Side-chain choices for a minibinder against a YkvP/CgeB glycosyl transferase-like protein

How do you cover exposed aromatic and aliphatic side chains when polar groups and arginines lie right beside them? That was the problem for a 66-residue, three-helix minibinder against the spore protein YkvP/CgeB glycosyl transferase-like domain-containing protein from candidate phyla bacteria. All structures and outcomes here are a model's predictions, plausible but never measured.

Target: MRWLIVLPFARPGLMGMDFAEELRALGRQVRTFAYRRDNPLYKNRGTKAAYQRWILRRLERVCLAWRPSVVLVIKGGPITPALIRRVKSRLDIAFVNFFPDNPLWMLPFEAIEAYDLFFTKERYAKRSLEQVGLRNLAYLPMYCVPGAHHPVTPTEAESRRWGAGVSFVGNRYPYRERFVRELLAYPVRVFGGGWASAPDRAVRAIAGPPVFGREKLLVYAASTVSLNHHHPMNDIVGVNTRTFELAGAGACQLVDLKEDLRSLSGRSSIFTWRIPTRRGRSARTPAGVPSPSTRCVTASRRCSRRSTSATGDARD

Starting binder: MTEEEKKELQKVFNEVKELIHNASEEDREKLHDISAEVQLEAIEKGMNPLEAFQLFKERLEKYLSR

Predicted complex (target, then binder):
Amino acid sequence: MRWLIVLPFARPGLMGMDFAEELRALGRQVRTFAYRRDNPLYKNRGTKAAYQRWILRRLERVCLAWRPSVVLVIKGGPITPALIRRVKSRLDIAFVNFFPDNPLWMLPFEAIEAYDLFFTKERYAKRSLEQVGLRNLAYLPMYCVPGAHHPVTPTEAESRRWGAGVSFVGNRYPYRERFVRELLAYPVRVFGGGWASAPDRAVRAIAGPPVFGREKLLVYAASTVSLNHHHPMNDIVGVNTRTFELAGAGACQLVDLKEDLRSLSGRSSIFTWRIPTRRGRSARTPAGVPSPSTRCVTASRRCSRRSTSATGDARD
Amino acid sequence: MTEEEKKELQKVFNEVKELIHNASEEDREKLHDISAEVQLEAIEKGMNPLEAFQLFKERLEKYLSR
Repeated sequence: MRWLIVLPFARPGLMGMDFAEELRALGRQVRTFAYRRDNPLYKNRGTKAAYQRWILRRLERVCLAWRPSVVLVIKGGPITPALIRRVKSRLDIAFVNFFPDNPLWMLPFEAIEAYDLFFTKERYAKRSLEQVGLRNLAYLPMYCVPGAHHPVTPTEAESRRWGAGVSFVGNRYPYRERFVRELLAYPVRVFGGGWASAPDRAVRAIAGPPVFGREKLLVYAASTVSLNHHHPMNDIVGVNTRTFELAGAGACQLVDLKEDLRSLSGRSSIFTWRIPTRRGRSARTPAGVPSPSTRCVTASRRCSRRSTSATGDARD
Repeated sequence: MTEEEKKELQKVFNEVKELIHNASEEDREKLHDISAEVQLEAIEKGMNPLEAFQLFKERLEKYLSR
């Protein structure tokens, strides 16, 4: 059985590449197709649409030439119903999507419906789309890969270089900058793109360098608390990937409250707060009171089980 | 949902997307906050998707016309 995995970027450690590795380990033939790539034509507003049309035509050619049994699309914003219909008119092929955000407002309903099976981590979106009449949705939570997110032991020098009282690893976006500004009374450091050029000088002052791979794990290991803040429009009741990545790394995470987080809270040390109101108030709600010894093990098993189960459940 | 209701939802969905797309960068952050509040309210009150997006549109338009 041949699998084609269609994803935004084909870089090691990114979502979809882990599915490719797992499927190959099971003896499946797997190819990947990246539809965004780090291409200047995609980044330029004047050429982006033409680039997307060209890359979709290439995708269609790959499907027709290689004849996969399954196309697994990760996110897949540019993928159109017309492309899916054209390929399926010529091949006996299943199109499956795993959507890591809230599809309710990122995709037209016709684009969601065109898939044979559409997985979402966002139960609110699943319920809403089912009420509209779509019948091809299934729930699949986010996950992490233990090979990429696991505990590390920093040296003293590494702890001095990467340590923080409170850390956040991720790029700057307006909602993240607003959140970080509310925490400046604490010893916070932020690591990622855009922080050093933030409009607020106090935010620029706590910017650390971008971190990847082992450096990211060192930040987590050398931090007292690691922050996780969900996207206000994409994460309504569902939890993001960082929830599992921090748990897999053995970090003590401080995360905003999500309904789906409650199903995890009895298994790990996760501290939660409510999303701040316009008055700047925040309510801290314990995710649960598990013993310290169960935090990382339970989350690590869930990350492993979710990664393996995601591949198996997608076929159901 | 009826085909007429699906079409109306698609219309409101597209209108909401245009409001967010055309907003200034400063306003866009606030529109994201309004979206989250409406979606949580919709869950709490058991709104169907059409009701939820109509409320969302109404709240976005009110903010943008201030």

Each step was compared with the reference, meaning the best design so far. Residues belong to the binder unless marked as the target's.

Step 1 was Q10->I + Q39->F. In helix 1, Q10 grazed target F109 and E110; in helix 2, Q39 hydrogen-bonded to target N102 and lay against target Y124 and I236. Predicted binding was greatly improved, and this became the reference. The pose shifted, I10 met target F109 and V132, and F39 kept the nonpolar contacts without the hydrogen bond. Better hydrophobic burial probably helped, though neither edit can be credited alone.

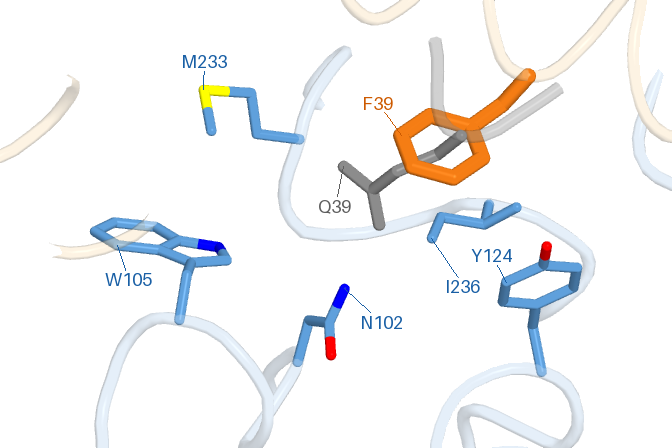
Q39->F near target N102, Y124 and I236, with the old side chain gray, the new one orange and target residues blue. Only one of the repeated predictions is pictured each time, with dashes for its possible hydrogen bonds; the text follows the consensus of the predictions, so the two can differ.

Step 2, S35->M, replaced a helix 2 serine that hydrogen-bonded to the backbone of target P232. It scored far below the reference. M35 reached target W105 and M233, but the bond was gone and H32 lost target P232, suggesting that a small polar group fitted better.

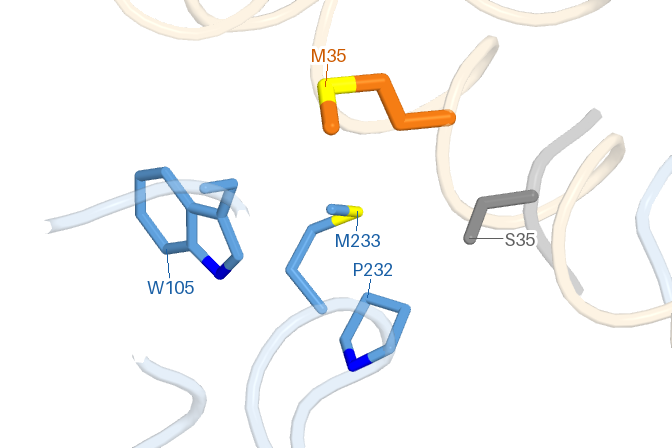
S35->M beside target W105, P232 and M233.

In step 3, A36->R + I43->R changed helix 2 residues that only brushed the target, A36 at target P232 and I43 at target I236 and V237. The pair was computed to be strongly unfavorable. R36 rested against target P232, R43 hardly reached target I236, and K17 lost a hydrogen bond to the backbone of target L104. Neither arginine found a salt bridge, so desolvating their charges may have been costly.

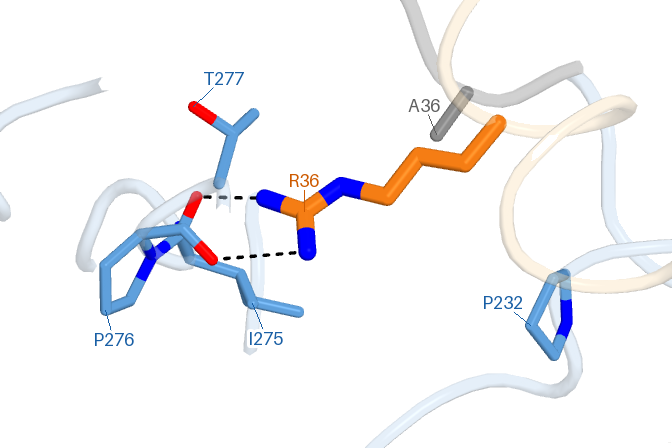
A36->R with target P232, I275, P276 and T277.

Step 4 combined L9->V + P49->L. L9 in helix 1 touched target V132, and P49 in helix 3 touched target S128 and Q131. Predicted binding was reduced. Both replacements kept those partners, while F13 lost target S128. The contacts offered little further explanation.

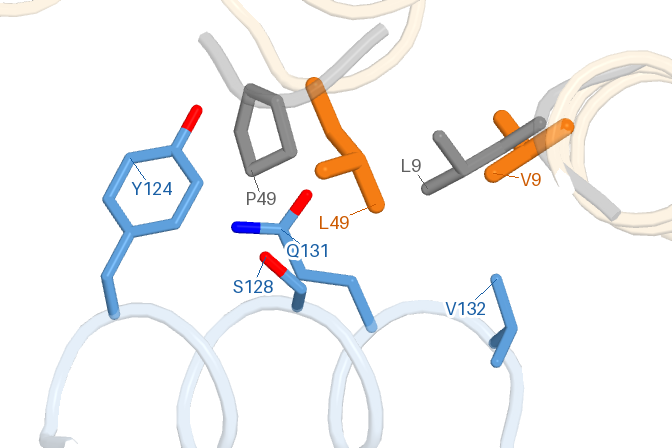
L9->V + P49->L near target S128, Q131 and V132.

Step 5, D33->E + E44->S, altered helix 2, where D33 formed a salt bridge with target R178 and E44 had no lasting partner. By the model, this variant was less likely to bind. E33 kept the bridge, but F13 lost target S128 and K17 lost its backbone bond. The longer acid may have nudged the binder, although E44->S could also have contributed.

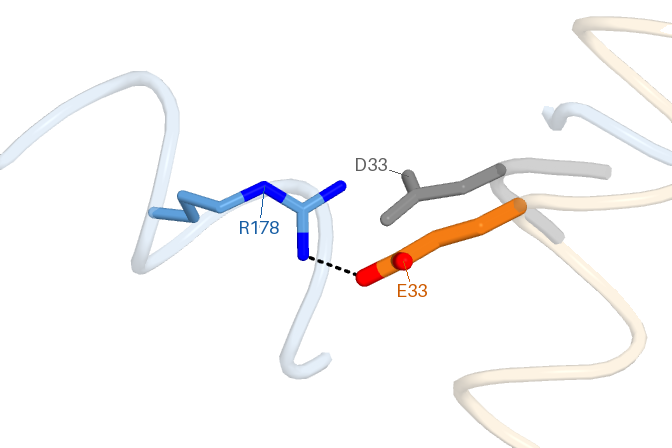
D33->E beside target R178.

Step 6 was A52->Y, at a helix 3 alanine in faint contact with target Y124. Predicted binding was sharply reduced. The model could no longer place the binder reliably, perhaps because there was no room for the ring.

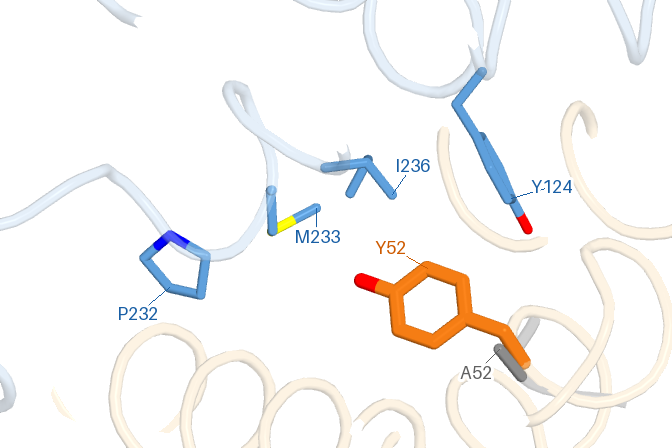
A52->Y near target Y124, P232, M233 and I236, with the old binder overlaid on the new pose.

Step 7, I10->F, changed the residue lying against target F109 and V132. It scored far below the reference. F10 retained only target F109, K17 lost its backbone bond, and P49 lost target Q131. Shape apparently mattered here as well as hydrophobicity.

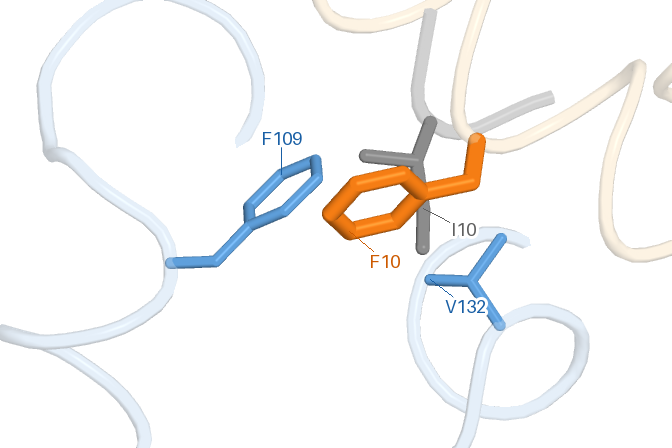
I10->F with target F109 and V132.

Step 8 applied K30->A + P49->Y to the reference, still the step 1 design. K30 in helix 2 sat near the like charge of target R278, and P49 touched target S128 and Q131. The pair was computed to be favorable and was carried forward. A30 had no persistent contact, while Y49 spread across target Y124, R127, S128 and Q131. I43 also gained target Y124, and F53 gained target S128. Less repulsion, broader coverage or both could explain the gain.

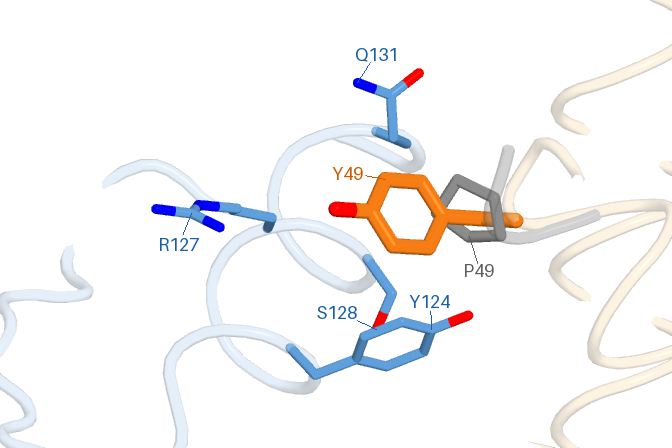
P49->Y among target Y124, R127, S128 and Q131.

Step 9 was K17->Y in helix 1, where the lysine now hydrogen-bonded to the backbone of target L107. Predicted binding was improved, giving a new reference. Y17 lay along target M106, L107 and P108, F13 gained target L129, and N14 gained hydrogen bonds to target E110 and the backbone of target F109. The ring probably suited this nonpolar stretch and helped seat the helix.

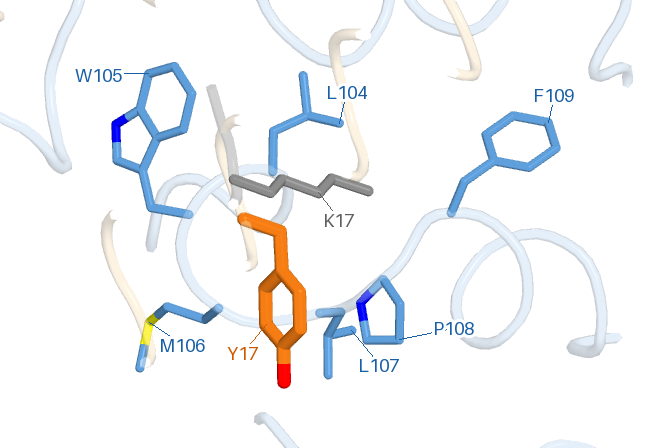
K17->Y alongside target M106, L107 and P108.

In step 10, N14->W + E37->Y replaced that hydrogen-bonding asparagine and a helix 2 glutamate that skimmed target R279. The result scored below the reference. W14 touched target P108 but made neither bond, and Y37 found no stable partner. The added surface probably failed to repay the lost bonds.

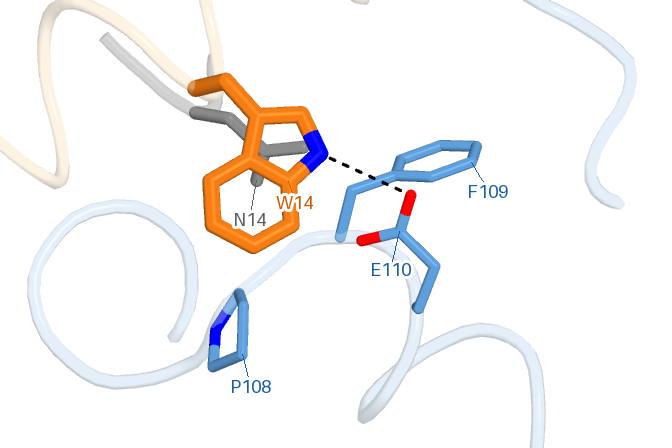
N14->W near target P108, F109 and E110.

Step 11 was F53->V + F56->Y in helix 3. F53 contacted target L104, W105, Y124 and S128, and F56 contacted target W105. The model made this variant much less likely to bind. Both new residues touched only target W105, and F13 exchanged target S128 and V132 for target P108. A cavity at position 53 was a plausible cause, though the added hydroxyl was not tested separately.

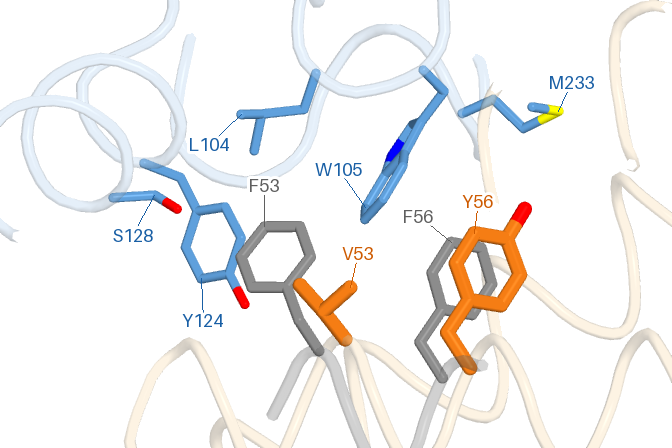
F53->V + F56->Y with target L104, W105, Y124 and S128.

Step 12, F13->Q, replaced a helix 1 ring nestled among target L104, S128, L129 and V132. It was computed to be unfavorable. Q13 offered just a hydrogen bond to target S128, apparently poor compensation for uncovering a mostly nonpolar patch.

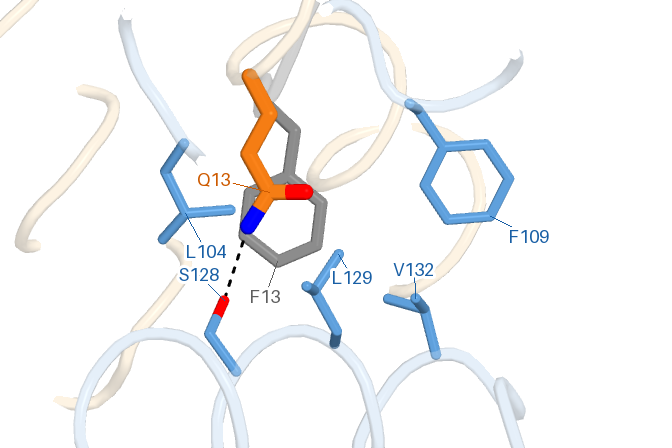
F13->Q among target L104, S128, L129 and V132.

Step 13 made E29->Y + E37->Q in helix 2. E29 touched target P174 and formed a salt bridge with target R178, while E37 grazed target R279. Predicted binding was essentially unchanged, so the reference stayed. Y29 lay against target Y173 and P174, and Q37 had no regular partner. New ring contacts may have offset the lost bridge.

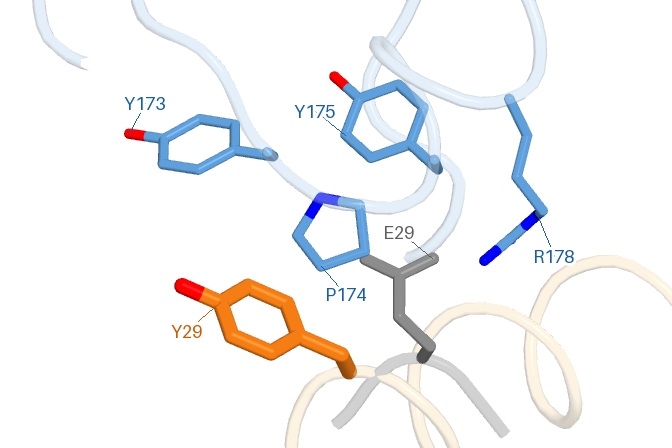
E29->Y near target Y173, P174 and R178.

Step 14 was E44->M + Y49->H. E44 by now formed a salt bridge with target R274, and Y49 covered target Y124, R127, S128 and Q131. The variant scored about level with the reference and was not kept. M44 made no lasting contact, and S35 lost its backbone bond. H49 retained the tyrosine's partners and added a hydrogen bond to target S128, possibly balancing those losses.

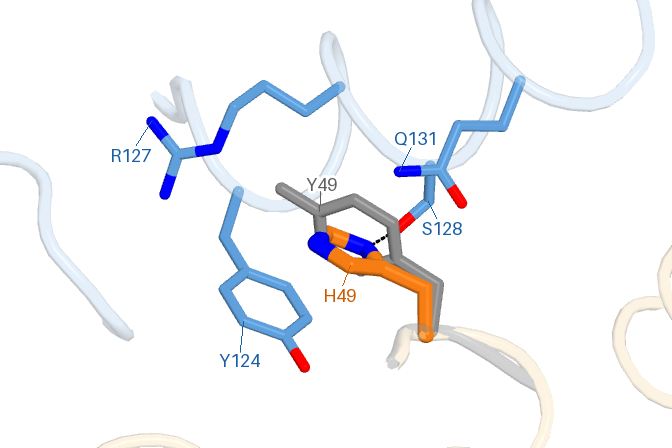
Y49->H with target Y124, R127, S128 and Q131.

Step 15 paired K6->W + F53->V. K6 in helix 1 leaned on target V132, and F53 spanned target L104, W105, Y124 and S128. Predicted binding was greatly reduced. W6 kept target V132 and hydrogen-bonded to its backbone, but I10 lost that residue, and V53 again held only target W105. Both variants containing V53 fared badly, which pointed to the missing ring without isolating it.

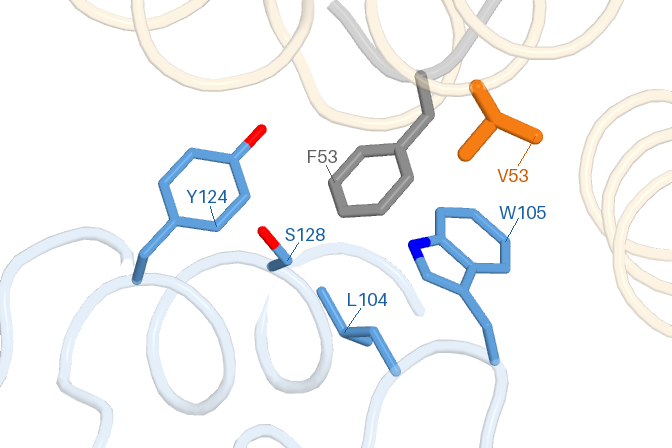
F53->V beside target L104, W105, Y124 and S128.

The best design overall came from step 9. It carried Q10->I + K17->Y + K30->A + Q39->F + P49->Y and scored far above the start, with a confidently predicted interface.

Final binder: MTEEEKKELIKVFNEVYELIHNASEEDREALHDISAEVFLEAIEKGMNYLEAFQLFKERLEKYLSR

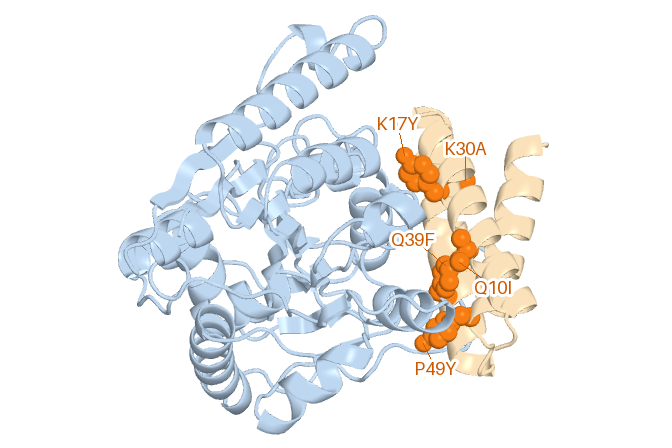
The whole final complex, with the target pale blue, the binder pale orange and side chains that differ from the start as orange spheres.

For this target, the predictions favored a broad, closely fitted hydrophobic face. On helix 1, that meant isoleucine at 10 against target F109 and V132, phenylalanine at 13 against target L104 and L129, and tyrosine at 17 along target M106 to P108. Phenylalanines at 39 and 53 covered target W105 and Y124, and a ring at 49, tyrosine or perhaps histidine, lay over target S128 and Q131. The evidence for those three positions came from paired edits.

Around that face, the predictions favored keeping short polar residues: N14 and S35 for hydrogen bonds to the target backbone, and D33 opposite target R178. Positions 29, 37 and 44 appeared more tolerant. The model argued against extra bulk at 10, 35 and 52 and against glutamine at 13. With less certainty about the individual edits, it also disfavored a small side chain at 53, arginines at 36 and 43, and a positive charge at 30 beside target R278.